# Reading the interface of a minibinder for a DUF4258 protein

An arginine on a loop is the landmark of this site, beside strands bearing tyrosines, an isoleucine and further arginines. The target is a DUF4258 domain-containing protein from an Acidobacteriota bacterium, and the design is a helical minibinder of 94 residues.

Target: MNVLNRIKLKISRGEYNFSDHSIYDKLEIYGLTTEDILNAVSTCESIIKQTNDVRGTRYVILGSTINGMPIEVVCRFYNEKIYFITIYDYE

Starting design: NETEEEIEKRRRQIEFEVDLLEHQMILYKKLKKRIREEGGTERSEKKLEQIKSEIYRTKDKLERYPREYNLSKKLLRGIRSVLSELKELEKEMN

Computed backbone of the complex, before any changes:
């Protein structure tokens, strides 16, 4: 199973968390909710892998909010779950 | 007087701050390159300043963690690694 499908499967099973206060601050700045993050993951077709030998691997999901706003969602696997780290608008 | 569970949550949050800082630096470099090559706009320059501000906030969190958290050797190595890379980037951030 490719990594994007593994991430989507974790999300569908509720096996995810939001990492800390900073992602909620970002959601507020953009006028978004956690549902927009989940929509971006469930509908996305494109992902970027960021790997470092010392610090490990992260994934950047290139998706859209419920209302169609393009966003980057940064996440990683941690303890068998997906942790959402931050978001940015892109363009 | 934090419980062991709360301390572990703080350790995990520090790990995520390392991830966050690395991504912020990638975005900063990408946007700065785009502005240099294509010219900046008010919007893109504001975004660059926002990312720069976020970098400094994340740097501060990674430099100020409490010693009693007894971070793992692997995590400490990760923190030093990303802060070393940030030191190089700082030469062109100002």
């Amino acid at each position: 199973m490719n990594v994007l499908n593994r991430i989507k499967l974790k999300i569908s099973r509720g096996e995810y968390n939001f990492s800390d206060h900073s992602i909620y601050d970002k959601l507020e700045i953009y006028g978004l909710t956690t549902e927009d993050i989940l929509n971006a993951v469930s509908t996305c077709e494109s992902i970027i892998k960021q790997t470092n030998d010392v610090r490990g691997t992260r994934y950047v999901i290139l998706g859209s909010t419920i209302n169609g706003m393009p966003i980057e969602v940064v996440c990683r696997f941690y303890n068998e779950k997906i942790y959402f780290i931050t978001i940015y608008d892109y363009e | 007087n934090e419980t062991e569970e709360e301390i572990e949550k703080r350790r995990r949050q520090i790990e995520f701050e390392v991830d966050l800082l690395e991504h912020q630096m990638i975005l900063y470099k990408k946007l700065k390159k785009r502005i240099r090559e294509e010219g900046g706009t008010e919007r893109s320059e504001k975004k660059l300043e926002q990312i720069k501000s976020e970098i400094y906030r994340t740097k501060d969190k990674l430099e100020r963690y409490p010693r009693e958290y007894n971070l793992s050797k692997k995590l400490l190595r990760g923190i030093r690694s990303v802060l070393s890379e940030l030191k190089e980037l700082e030469k062109e951030m100002n």

All structures here are computed, and each edit's effect is inferred from the modelled interface rather than measured. Edits are always to the binder and are judged against the working design, the best so far.

## Trial 1

What do R12K+V18R do in helix 1?

Prediction: They are strongly deleterious, and the binder cannot be placed reliably. Originally, R12 rests against target Y78 and Y83, and V18 against the loop arginine, R55. A second arginine there may be repelled, though neither edit is tested alone.

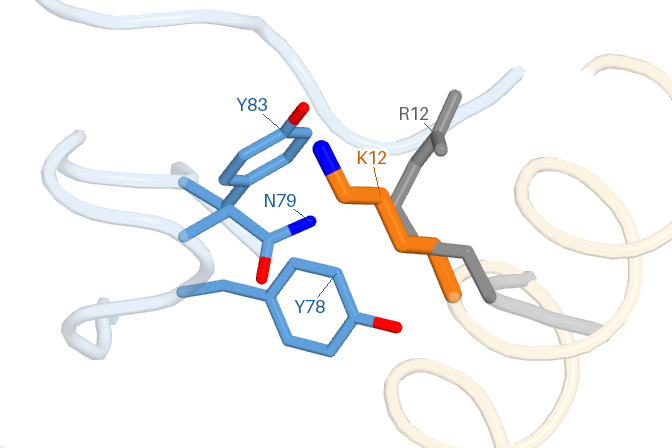
R12K overlaid on the earlier pose near target Y78, N79 and Y83, with the old side chain gray, the new orange and target residues blue. Each close-up shows one of several predicted models, with close polar atoms joined by dashes; a bond that most other predictions lack is treated as absent in the text.

## Trial 2

How do F16L+E85D, in helices 1 and 3, fare?

Prediction: This is a better predicted binder and becomes the working design. L16 keeps the phenylalanine's contacts with target R76 and Y83, trading S19 and Y78 for I85. The shorter D85 preserves the salt bridge to target R55. Leucine may fit the strands more comfortably, but either edit could be responsible.

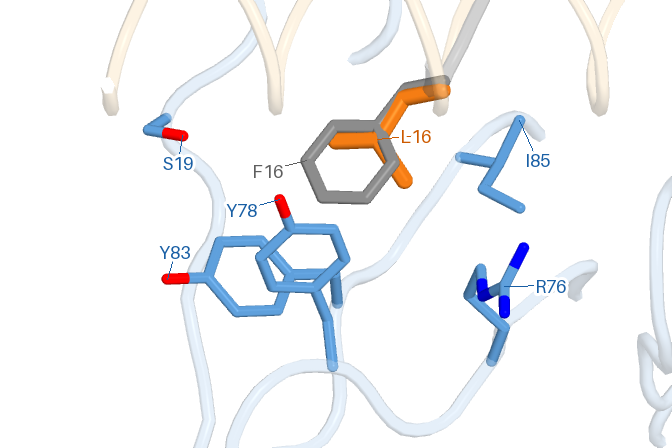
F16L among target S19, R76, Y78, Y83 and I85.

## Trial 3

What follows from K47Y in helix 2?

Prediction: A far poorer predicted binder results, with no dependable placement. K47 forms a salt bridge with target D89 and hydrogen-bonds to its backbone. A rigid, uncharged ring probably cannot replace that pairing.

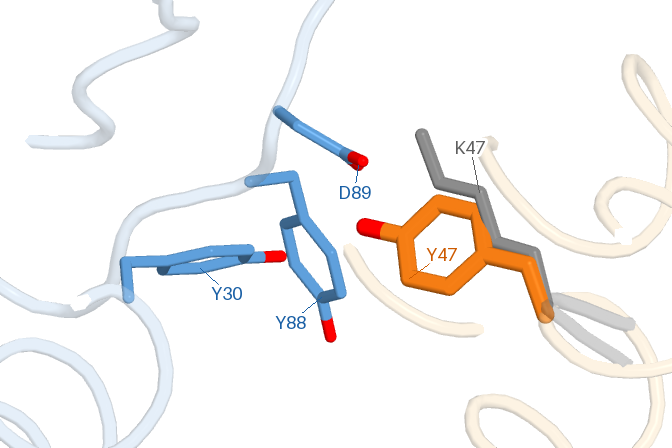
K47Y overlaid on the earlier pose near target Y30, Y88 and D89.

## Trial 4

Suppose helix 1 takes R12L+L20M: what happens?

Prediction: The pair is deleterious. L12 still lies against target Y78 and Y83 but loses arginine's hydrogen bond to Y83. M20, like leucine, touches target I85 and T86. Elsewhere, binder H23 gains contact with target V60, while binder E15 loses its hydrogen bond and packing with Y78. These losses may contribute.

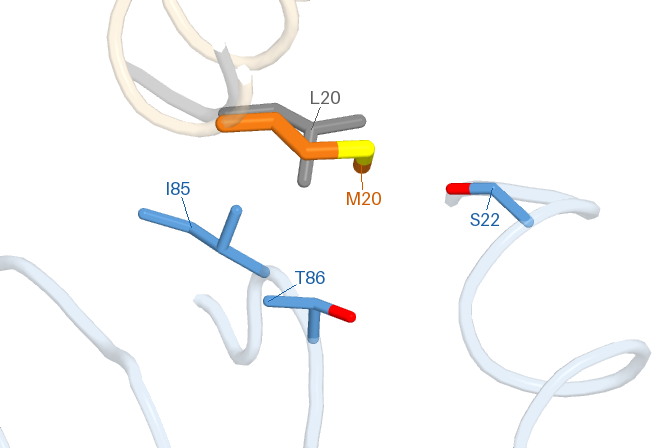
L20M beside target S22, I85 and T86.

## Trial 5

And if the pair is R12L+E15V?

Prediction: These edits are beneficial, and both are carried forward. L12 again keeps both tyrosine contacts without the hydrogen bond. V15 gives up glutamate's hydrogen bond to target Y78 but touches both Y78 and R76, suggesting that this patch suits nonpolar packing. Since trial 4 shares R12L, the different outcomes trace to its partners, L20M and E15V.

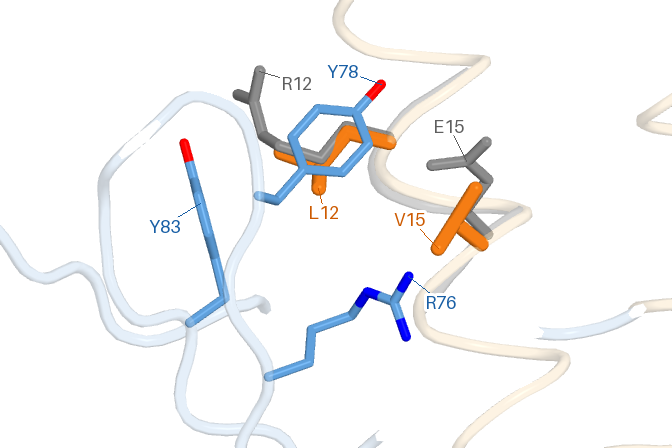
R12L+E15V against target R76, Y78 and Y83.

## Trial 6

Where do L16K+D85E lead?

Prediction: They are strongly deleterious, leaving the binding arrangement uncertain. In the working design, L16 nestles among target S19, R76, Y83 and I85, and D85 pairs with R55. Glutamate made that same salt bridge at the start, so the likelier culprit is lysine's positive charge beside R76.

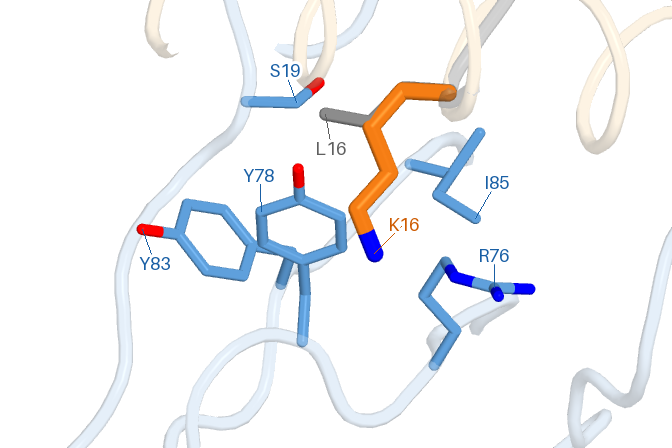
L16K overlaid on the earlier pose near target S19, R76, Y78, Y83 and I85.

## Trial 7

What does L31V do, farther along helix 1?

Prediction: It is neutral and is not kept. Neither side chain touches the target consistently, which may explain the tolerance. Binder R34 gains a salt bridge to target E91, while binder S81 loses its V54 contact and a backbone hydrogen bond with R55.

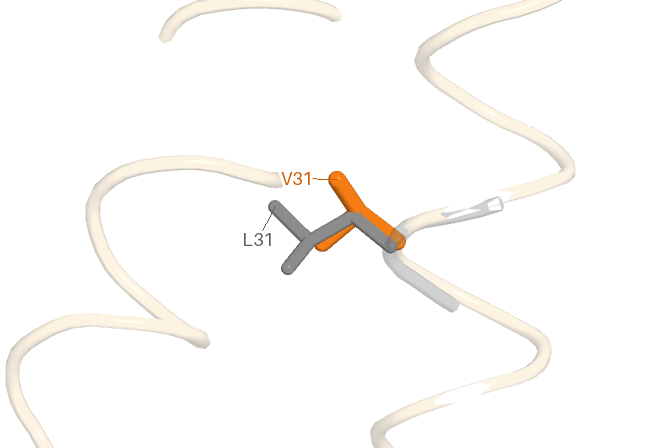
L31V, with no target residue near enough to draw.

## Trial 8

How does the design respond to V15I+E54K, in helices 1 and 2?

Prediction: It becomes a much poorer predicted binder, with no trustworthy docking. V15 had touched target R76 and Y78. E54 had formed a salt bridge with target K26 while leaning on and hydrogen-bonding to Y88. Reversing that charge plausibly creates repulsion, although isoleucine's extra bulk may also matter.

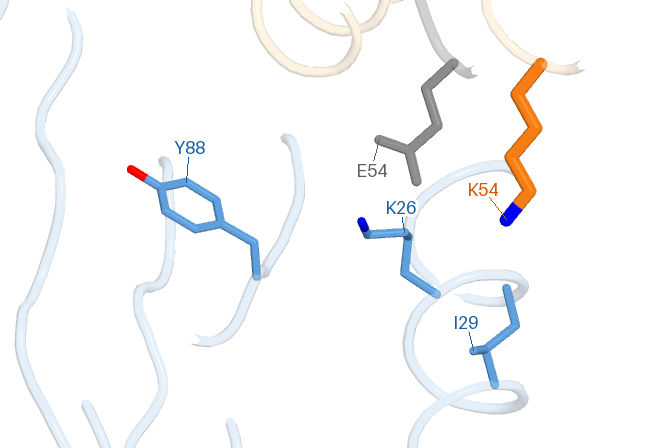
E54K near target K26, I29 and Y88.

## Trial 9

What comes of L27V in helix 1?

Prediction: The edit is neutral, so L27 stays. Valine still reaches target Y88, suggesting that a smaller nonpolar group suffices. Binder I26 loses contact with target Q50, and binder E17 no longer sits near the like-charged target D20.

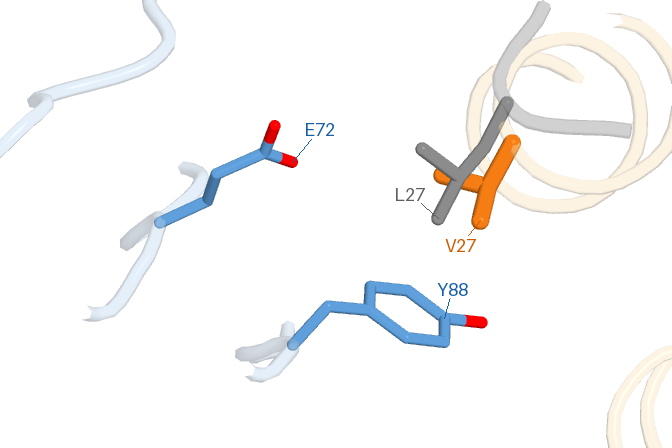
L27V beside target E72 and Y88.

## Trial 10

What about L20K, in the same helix?

Prediction: It is strongly deleterious, and no convincing complex emerges. L20 lies against target I85 and T86, where lysine would probably bury a charge without a partner.

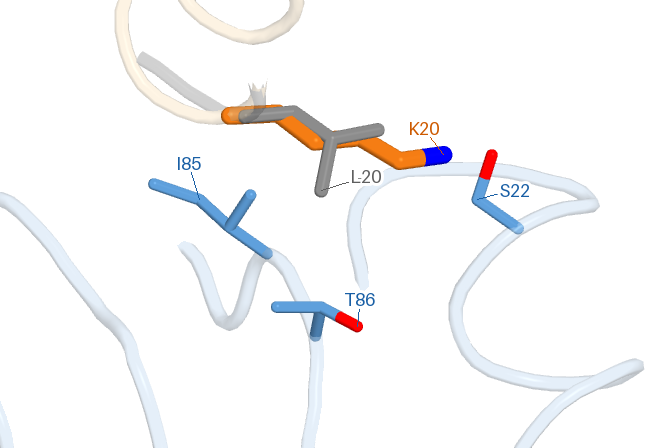
L20K overlaid on the earlier pose near target S22, I85 and T86.

## Trial 11

How does Q24L in helix 1 compare?

Prediction: The variant is a poorer predicted binder. Glutamine only grazes target Y88, whereas leucine settles against it. The contacts do not explain the decline, a reminder that added packing guarantees nothing.

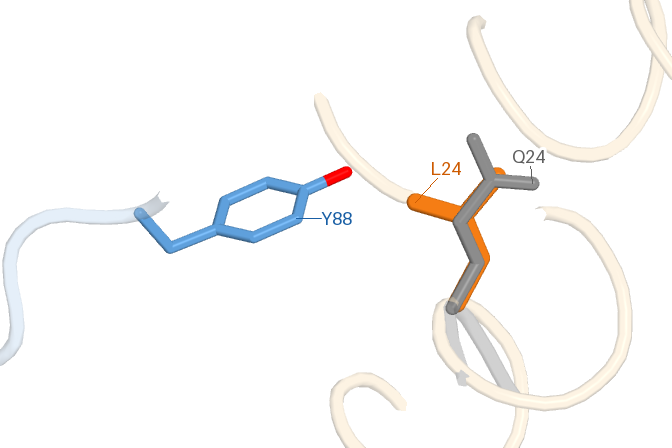
Q24L next to target Y88.

## Trial 12

What happens with K47P+V82Y, in helices 2 and 3?

Prediction: Together they are highly deleterious, and the binder's position is unresolved. Proline removes the lysine that holds target D89 and may distort the helix. Tyrosine may crowd target R55, where valine had rested. Their effects cannot be separated here.

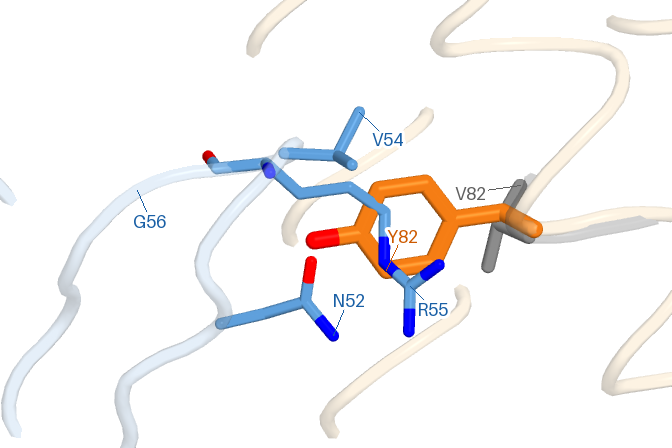
V82Y overlaid on the earlier pose near target N52, V54, R55 and G56.

## Trial 13

What is the effect of L16N?

Prediction: This is a far poorer predicted binder, lacking a reliable orientation. Asparagine is close to leucine in size but polar, so the pocket of target S19, R76, Y83 and I85 appears to need a hydrophobic occupant. That also fits the phenylalanine and lysine variants.

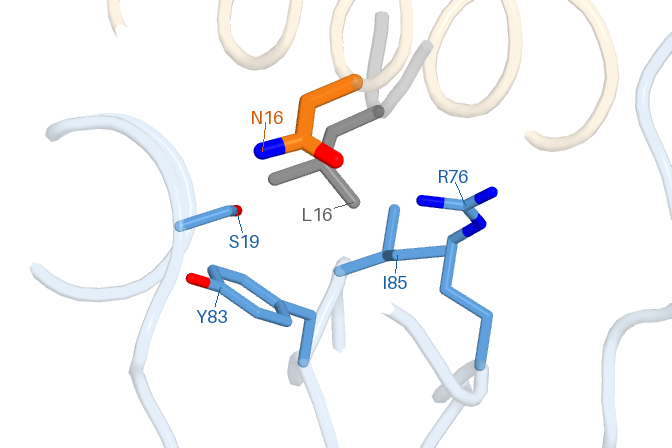
L16N overlaid on the earlier pose near target S19, R76, Y83 and I85.

## Trial 14

How do L12V+Q50D, in helices 1 and 2, turn out?

Prediction: They are neutral, and neither is kept. V12 retains contact with target Y78 and Y83, though binder E8 loses its hydrogen bond to Y78. Binder Q50 merely brushes target K26 and Y30, and D50 makes no lasting contact, so little seems at stake there.

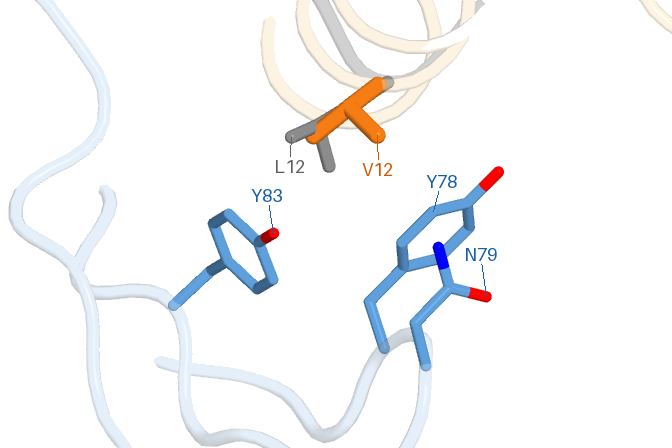
L12V near target Y78, N79 and Y83.

## Trial 15

What does V82L bring to helix 3?

Prediction: It gives a comparable predicted binder, so V82 remains. Leucine meets target R55 as valine does, while binder S81 loses its V54 contact and backbone hydrogen bond with R55. The loop apparently tolerates this modest growth.

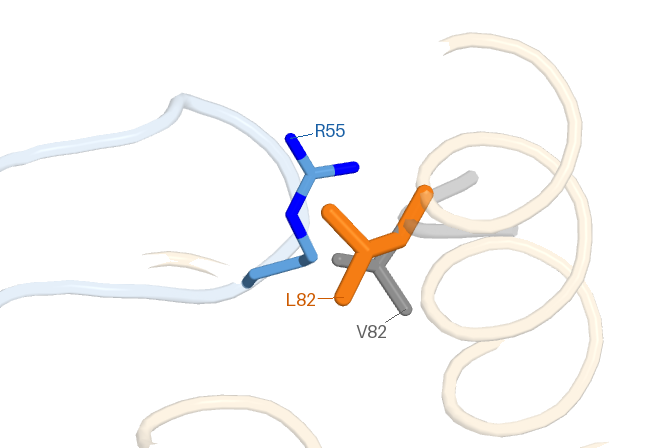
V82L beside target R55.

## Trial 16

How does E54D fare in helix 2?

Prediction: The change is neutral, and the working design keeps E54. Aspartate retains the salt bridge to target K26 and the hydrogen bond to Y88 but no longer rests against that tyrosine. The polar interactions thus seem more important than the packing.

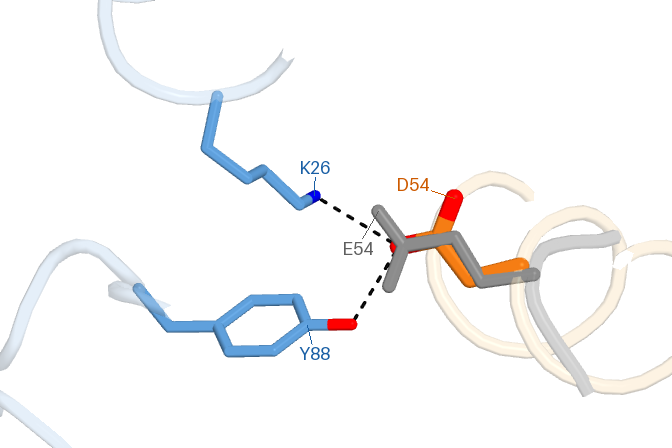
E54D with target K26 and Y88.

## Trial 17

What results from D19T in helix 1?

Prediction: It is beneficial and joins the working design. Threonine gives up aspartate's salt bridges to target R58 and R76, stays in contact with both and with I85, and hydrogen-bonds to R76.

Nearby, binder H23 exchanges its hydrogen bond to target Q50 for one to R58, which it now also leans on. Binder E22 shifts its packing from R58 to R55, and binder E17 is no longer close to target D20. Threonine may cost less to bury than a charged group, or these rearrangements may supply the gain.

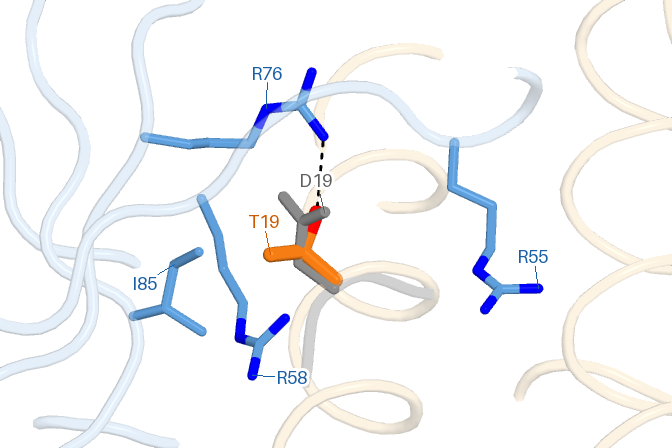
D19T among target R55, R58, R76 and I85.

## What this target wants

The best design overall carries R12L+E15V+F16L+D19T+E85D and is a far better predicted binder than the start.

Final design: NETEEEIEKRRLQIVLEVTLLEHQMILYKKLKKRIREEGGTERSEKKLEQIKSEIYRTKDKLERYPREYNLSKKLLRGIRSVLSDLKELEKEMN

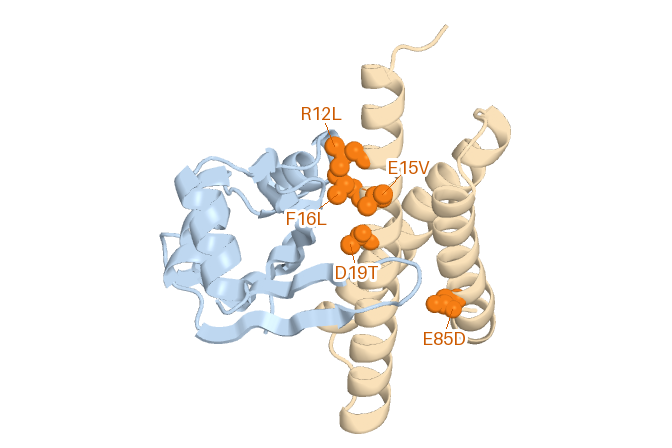
The final complex, with the target pale blue, the binder pale orange and side chains that differ from the start as orange spheres.

The predictions favor a largely nonpolar face on helix 1, with binder L12, V15, L16 and L20 covering target R76, Y78, Y83, I85 and T86. At binder position 19 they prefer threonine to aspartate, despite the neighboring arginines.

Around this core, they favor matched charges: lysine at binder position 47 for target D89, and either acid at 54 for target K26 and Y88. The landmark R55 is held by binder E22 and D85, with V18 and V82 alongside. Modest aliphatic swaps at binder positions 12, 27, 31 and 82 are tolerated.

The predictions argue against a polar side chain at binder position 16, lysine at 20, leucine at 24 and losing the lysine at 47. Positive charge at 16, 18 or 54, methionine at 20 and tyrosine at 82 also look unfavorable, though that evidence comes only from paired edits.